# Substitutions in a nanobody against UPF0235 protein A2103_04590

The target is UPF0235 protein A2103_04590 from Gammaproteobacteria.

Target sequence: MRSDNFYHWEKENLIVQVHAQPRAKRDEIAGVYDHALKVRIKAPPVDGKANDYLCRFLADQFEVPIRQVILKSGEHDRKKRFQIHAPQKLPKEISADDKQNRTR

Starting nanobody, numbered sequentially along the chain: EVQLQASGGGLVQAGGSLRLSCAASGSSFKVSIMAWYRQSPGKERELVAKSSRFITEYADSVKGRFTISNDAAKNTVDLQMNSLKPEDTAVYYCNALAFPYPSRGSDLEEVWGQGTQVTVSS

A model of the two together, with the target as the first chain:
């Protein structure tokens, strides 16, 4: 099993593990760490506000409506699983599913 | 508000080819997914091919014969249909899931085009 296997595709849905790091100096995708995409956000770690901020940041990064970023698990955890429906842009750490997408 | 315009249907002999085209129009939007469906009389509408930015899917009955291609700059999706069979005879509909852009506060909107008849004769 590959150490960077932090995502997979279910049809047009991207399923991705995210390690959230609040109170950062800037919002950024900071690479892969411990089987998760490391995401730094400026938001404080205050209950649901950090999750809302994270969804908004991810929606911007993947260029989708906010409602197409769905927190699947880890609401109270820094390690979270997201579903992103039909992303229009991918960060460099994530590749399209070549088996289904070769004819592009 | 997004609107779809489909074209390219017609009558063709078995073994022949047709190319369907679907264009999305409107102001300030992005298309997340474009698809082709078809419906024969007395049957339910079925997916033929679906294309998002990174993922393409085909019905098993058309794999290797049909090719969907997407032009994001023109907001068009084409369906190249080769090696056509009489069982491909149907009304073909294009479908899109789209959203206002650059605003991301709205949800996806599903839009259907008018059908275009494809008839494949022996």
């Amino acid at each position: 099993m590959r150490s960077d296997n932090f995502y997979h595709w279910e049809k047009e849905n991207l399923i991705v593990q995210v390690h959230a790091q609040p109170r950062a100096k800037r919002d950024e995708i900071a690479g892969v760490y411990d089987h998760a995409l490391k995401v730094r956000i400026k938001a404080p770690p205050v209950d649901g506000k950090a999750n809302d901020y994270l969804c908004r940041f991810l929606a911007d990064q993947f260029e989708v409506p906010i409602r197409q970023v769905i927190l699947k698990s880890g609401e109270h955890d820094r390690k979270k699983r997201f579903q992103i429906h039909a992303p229009q842009k991918l960060p460099k750490e994530i590749s399209a599913d070549d088996k289904q997408n070769r004819t592009r | 508000e997004v609107q779809l315009q489909a074209s390219g249907g017609g009558l063709v002999q078995a073994g022949g080819s047709l190319r369907l085209s679907c264009a999305a129009s409107g102001s300030s939007f992005k298309v997340s997914i474009m698809a082709w469906y078809r419906q024969s009389p007395g049957k339910e509408r079925e997916l033929v091919a679906k294309s998002s930015r990174f993922i393409t899917e085909y019905a098993d009955s058309v794999k290797g014969r049909f090719t969907i291609s997407n032009d994001a700059a023109k907001n068009t999706v084409d369906l190249q249909m080769n090696s056509l069979k009489p069982e491909d005879t149907a009304v073909y509909y294009c479908n899109a899931l789209a959203f206002p852009y650059p605003s991301r506060g709205s949800d996806l909107e599903e839009v259907w085009g008018q059908g275009t008849q494809v008839t494949v004769s022996s």

All structures and binding outcomes here come from computation, and none has been measured.

## Round 1: I55V

With I55V, the nanobody is predicted to bind just as strongly. In CDR2, I55 rests against target W9, K11 and E12. Valine keeps those contacts and adds target Q100, so isoleucine's extra carbon seems dispensable. The starting design remains the template, the best design so far, on which each round builds.

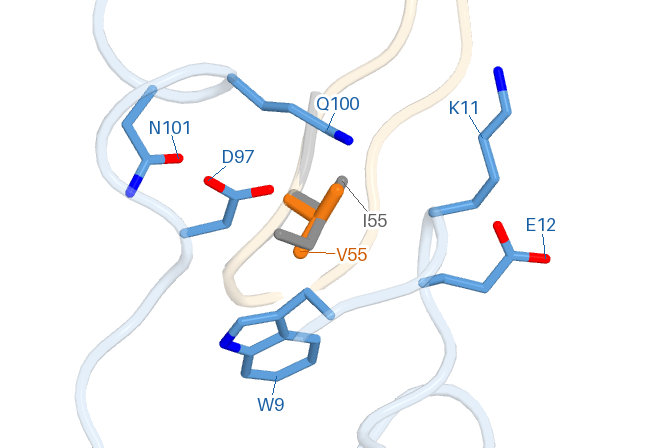
I55V, with the old side chain in gray, the new one in orange and target residues including W9, K11, E12 and Q100 in blue. Each close-up shows one of several predicted models, with close polar atoms joined by dashes; the text counts only contacts that most of the models share.

## Round 2: T56S and F99I

The model says T56S with F99I greatly weakens the interface. In the template, CDR2's T56 has no stable contact, while CDR3's F99 lies against target P65. Losing the aromatic ring against proline is a plausible cause, but the substitutions come together and the variant cannot be placed reliably on the target.

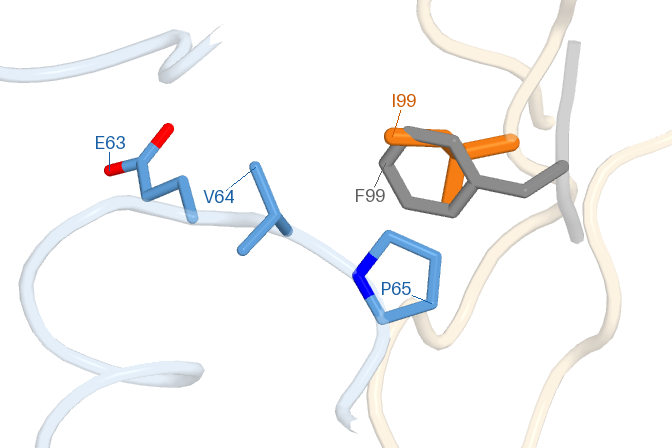
F99I beside target E63, V64 and P65.

## Round 3: L97G and R104N

One would expect the L97G and R104N variant to bind far more weakly than the template. In CDR3, L97 only grazes target H85, whereas R104 forms a salt bridge with target D60, leans on V64 and P65, and makes a backbone hydrogen bond with I66. Asparagine removes the charge and glycine may loosen the loop's base, but there is no dependable model of this complex to check.

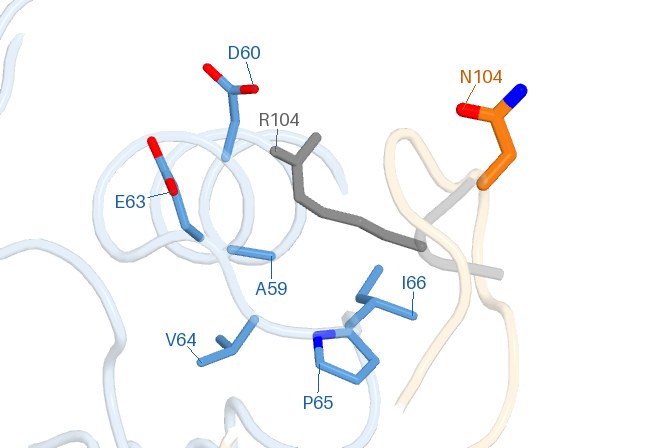
R104N near target D60, V64, P65 and I66.

## Round 4: R104P and S106R

If R104P and S106R go in, the template is predicted to remain the better binder. Binder P104 keeps only the contact with target P65. Proline has neither a charge for target D60 nor a backbone NH to donate, which fits the loss of both the salt bridge and the hydrogen bond to target I66. Binder position 106 merely trades a faint contact with target P65 for one with R67.

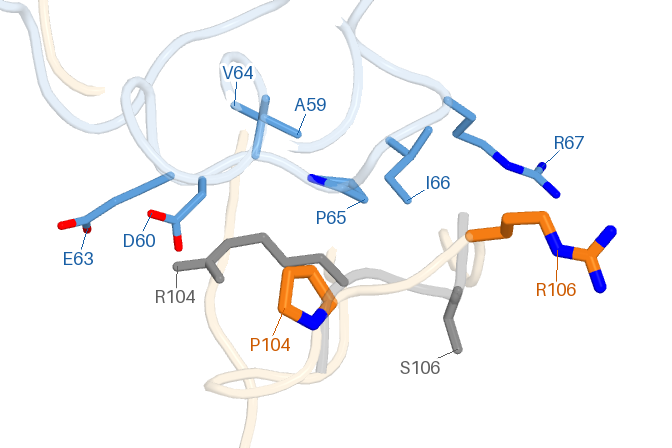
R104P and S106R with target D60, P65, I66 and R67.

## Round 5: F54I

Given F54I, the nanobody is expected to bind much less strongly. In CDR2, F54 nestles among target W9, P87, Q88, K89, L90 and A96. The variant yields no trustworthy bound structure. Isoleucine is hydrophobic too, but its short, branched shape probably cannot fill the space a flat ring does.

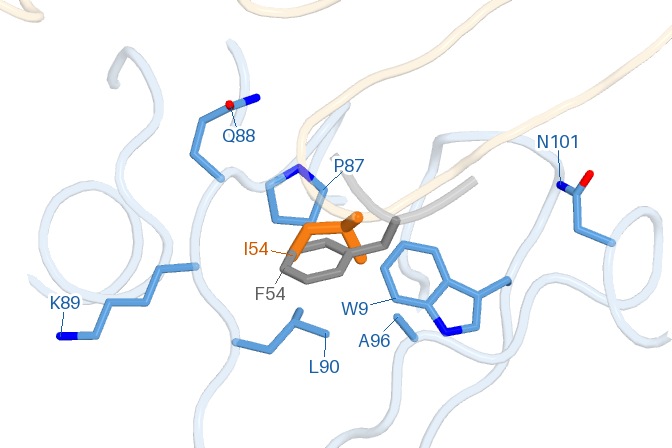
F54I among target W9, P87, Q88, K89, L90 and A96.

## Round 6: F54M

According to the model, F54M sharply weakens the interface. Methionine is longer and more flexible than isoleucine, yet again no convincing binding arrangement emerges. The pocket around target W9 and L90 appears to need the ring's shape as well as its hydrophobicity.

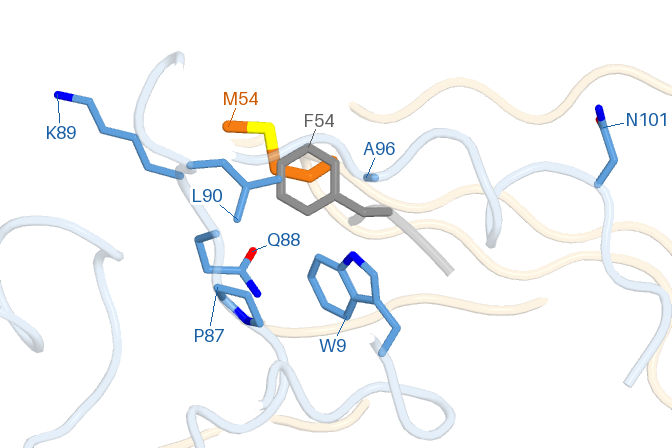
F54M with target W9, P87, L90 and A96.

## Round 7: S32A and G105Y

Compared with the template, one would expect the S32A and G105Y variant to bind more tightly. In CDR1, residue 32 brushes target A86 and Q88 both before and after. In CDR3, Y105 settles against target I66, where glycine had no stable contact, and binder R104 shifts its packing from target V64 to I66.

Covering that hydrophobic side chain is a plausible source of the gain, though neither substitution is tested alone. Both enter the template.

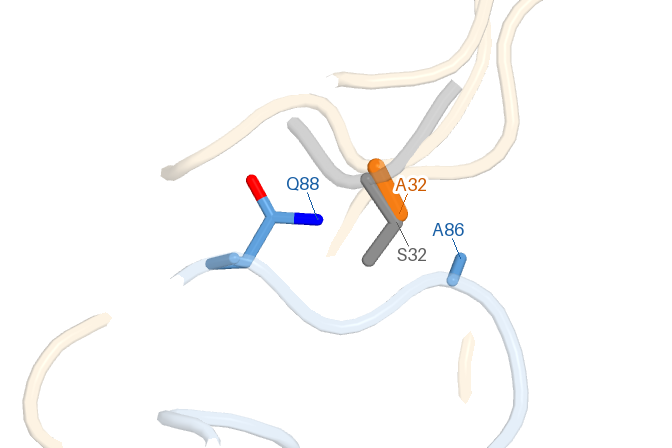
S32A next to target A86 and Q88.

## Round 8: A32N

Make the A32N substitution and the template is predicted to be the stronger binder. Binder N32 gains hydrogen bonds to target Q88 and the backbone of A86, and presses against Q88, so the contacts do not explain the loss. Perhaps those bonds fail to repay the cost of stripping water from the amide. Alanine stays.

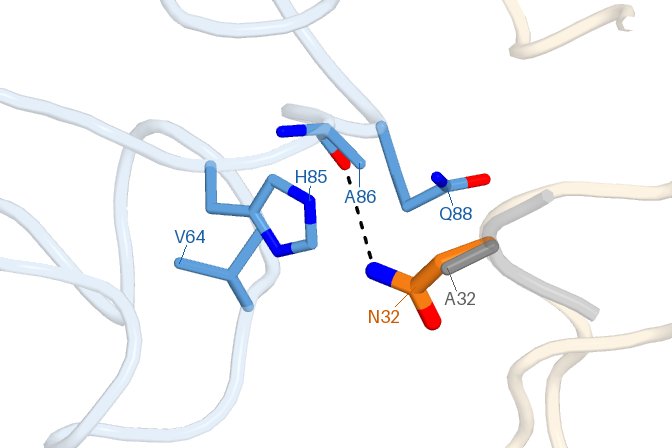
A32N with target V64, H85, A86 and Q88.

## Round 9: F54N and F99Y

With F54N and F99Y, the nanobody is predicted to bind far less strongly. The first puts a small polar group where binder F54 fills the pocket by target W9. The second adds a hydroxyl to a ring that meets target P65 and Q88. The variant's placement is uncertain; rounds 5 and 6 make F54N the likelier cause, without clearing F99Y.

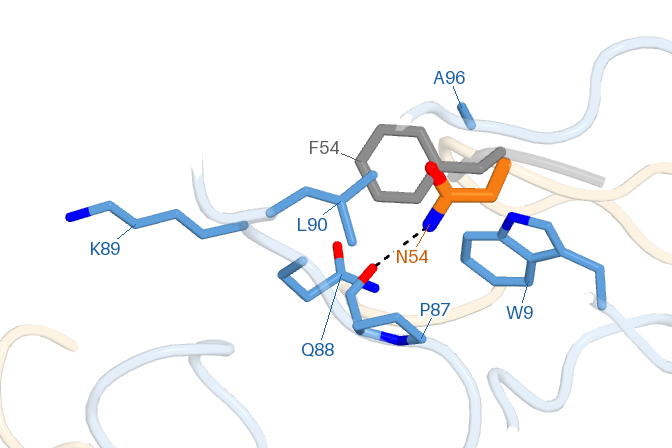
F54N amid target W9, P87, Q88, K89, L90 and A96.

## Round 10: K50H and Y101F

The model says K50H with Y101F weakens the interface. CDR2's K50 forms a salt bridge with target E12, which the shorter, mostly neutral histidine scarcely reaches. Binder E57 also loses its salt bridge with target K11, and binder residue 101 loses a marginal contact with target E63. The broken charge pairs are the more likely explanation.

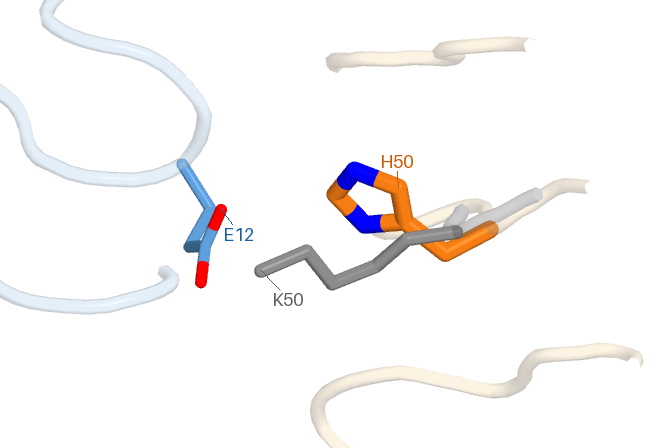
K50H beside target E12.

## Round 11: A32F and D107Q

One would expect the A32F and D107Q variant to bind about as tightly as the template. Binder F32 spreads over target V64, P65, A86 and Q88, so there is room for bulk here. Meanwhile, binder Q107 touches target R67 without aspartate's salt bridge, and binder K30 exchanges its salt bridge with target E63 for contact with Q88. Gains and losses may cancel, and neither substitution is kept.

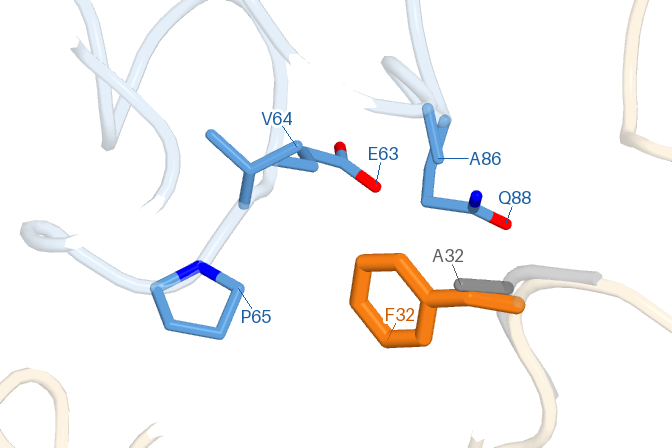
A32F with target V64, P65, A86 and Q88.

## Round 12: V31H and R104N

If V31H and R104N go ahead, the template is expected to bind better than the variant. Binder residue 31 skims target Q88 either way. Binder N104 retains the packing and backbone hydrogen bond with target I66 but loses the salt bridge with D60, suggesting that arginine's charge matters. A new contact between binder Y101 and target E63 does not make up the difference.

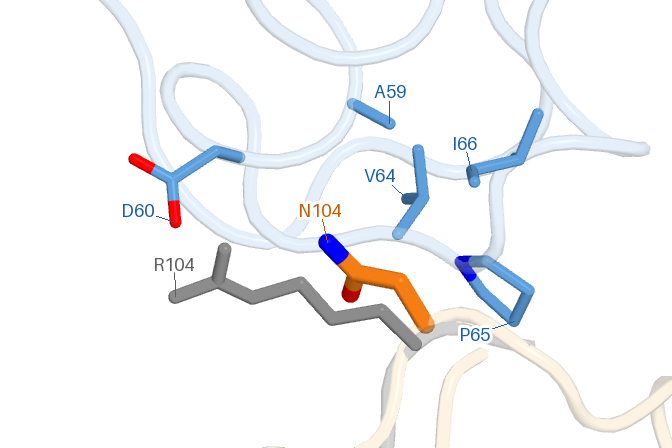
R104N alongside target D60, P65 and I66.

## Round 13: A98V and Y101L

Carrying A98V and Y101L, the nanobody is predicted to bind more strongly. Neither new CDR3 residue holds a stable contact with the target, and the old Y101 only grazed target E63. Binder K30 gains contact with target Q88, but the contacts offer little explanation; an effect on loop shape is one possibility. Both substitutions join the template.

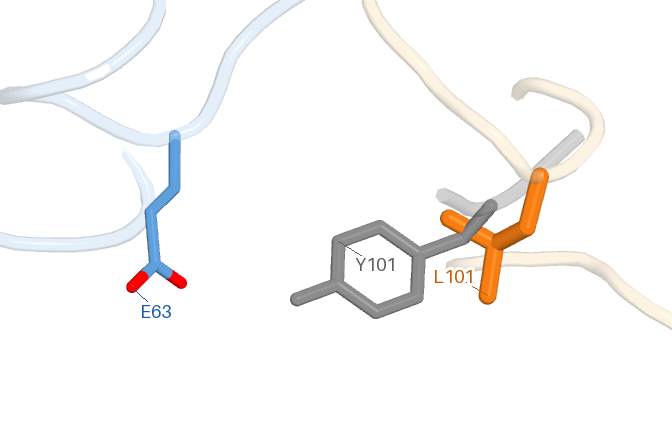
Y101L near target E63.

## Round 14: I55A and E57M

In the model, I55A with E57M leaves the interface about as strong. Binder A55 gives up close packing against target W9, K11 and E12. Binder M57 still meets target K11, losing the salt bridge but also the repulsion from target E12. Binder F54 gains a backbone hydrogen bond with target D97. These changes may offset one another, and the template stands.

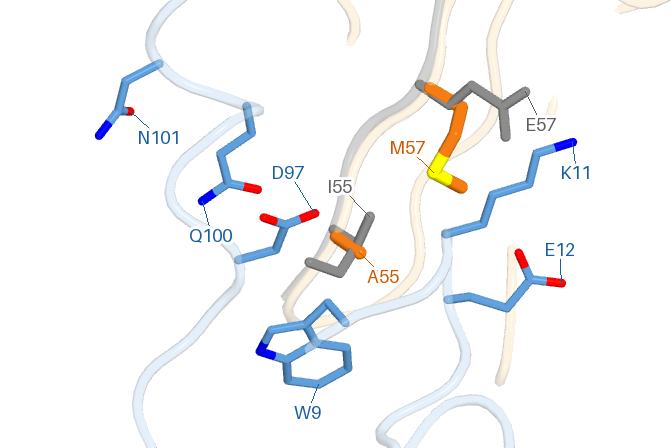
I55A and E57M with target W9, K11, E12 and D97.

## Round 15: S52T and Y58W

The S52T and Y58W variant is expected to bind about as tightly as the template. In CDR2, residue 52 stays at the fringe of target E12, and neither aromatic at 58 engages the target steadily. Both positions seem peripheral, and neither substitution is carried forward.

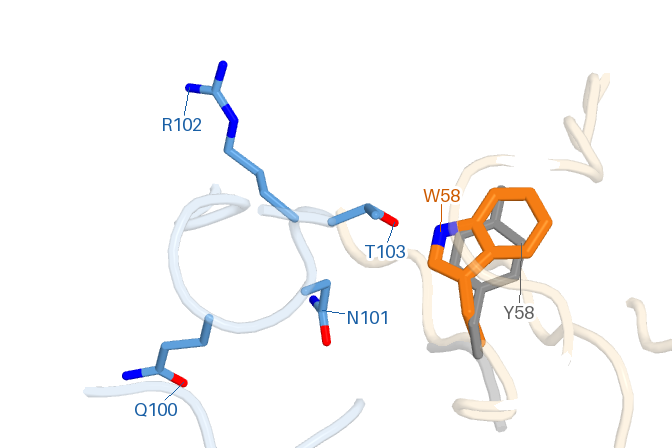
Y58W with target Q100, N101, R102 and T103.

## Round 16: I55T

If I55T goes in, the variant is predicted to outperform the template. Threonine preserves the packing against target W9, K11 and E12, and binder F54 gains the backbone hydrogen bond with target D97.

On earlier or current templates, valine kept the packing without that bond, and the alanine variant had the bond without the packing. Threonine may benefit from having both, with a hydroxyl that suits the charged surroundings. I55T enters the template.

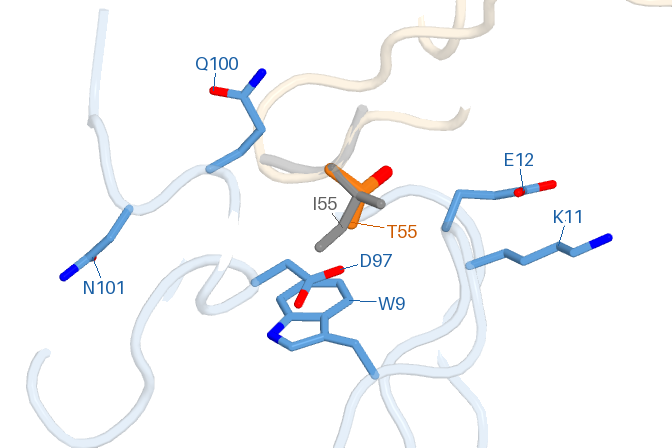
I55T beside target W9, K11, E12 and D97.

## Round 17: F99M

With F99M, the nanobody is predicted to bind just as strongly. Methionine keeps the contact with target P65 and adds Q88, while binder L108 replaces binder S103 against that proline. Position 99 therefore seems not to require a ring, so round 2 may instead reflect isoleucine's branching or the accompanying T56S. The template keeps F99.

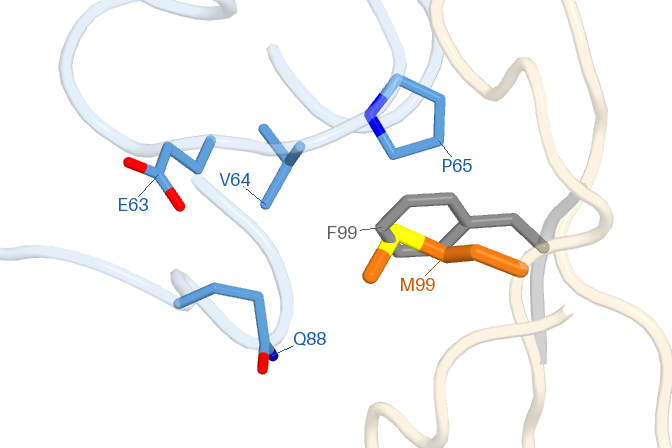
F99M with target E63, V64, P65 and Q88.

## The resulting design

The best design is the template from round 16, carrying S32A, I55T, A98V, Y101L and G105Y. It is predicted to bind far better than the starting nanobody, and its interface is modelled with confidence.

Final sequence: EVQLQASGGGLVQAGGSLRLSCAASGSSFKVAIMAWYRQSPGKERELVAKSSRFTTEYADSVKGRFTISNDAAKNTVDLQMNSLKPEDTAVYYCNALVFPLPSRYSDLEEVWGQGTQVTVSS

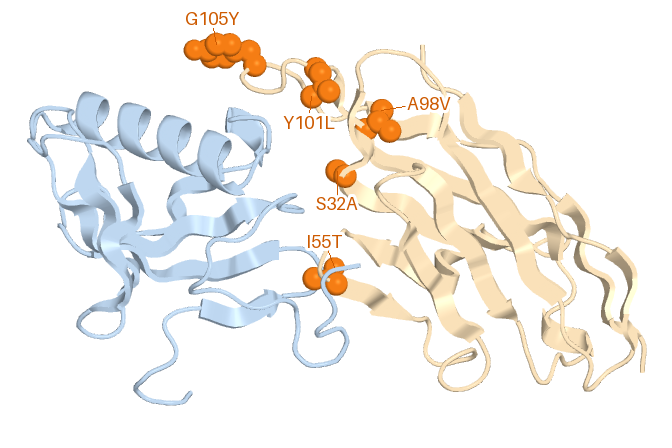
The whole final complex, with the target in pale blue, the binder in pale orange and side chains that differ from the start as orange spheres.

## What this target wants from a binder

Most clearly, the predictions favor phenylalanine at binder position 54, seated among target W9, P87 through L90, and A96. Beside it, they prefer a small, polar, branched threonine at 55.

They also favor long, positive side chains at binder 50 and 104, facing target E12 and D60, although that evidence comes from paired substitutions. The salt bridges from binder E57 and D107 look more negotiable, since each can go without a net cost when accompanied by another substitution.

Target P65 and I66 appear to want hydrophobic cover, from phenylalanine or methionine at binder 99 and tyrosine at 105. Binder Y105 is favored together with A32, and V98 together with L101, though the latter pair makes no stable contact.

The predictions argue against replacing the ring at binder 54, even with isoleucine or methionine, against removing the charge at 50 or 104, and against asparagine at 32, despite the hydrogen bonds it adds.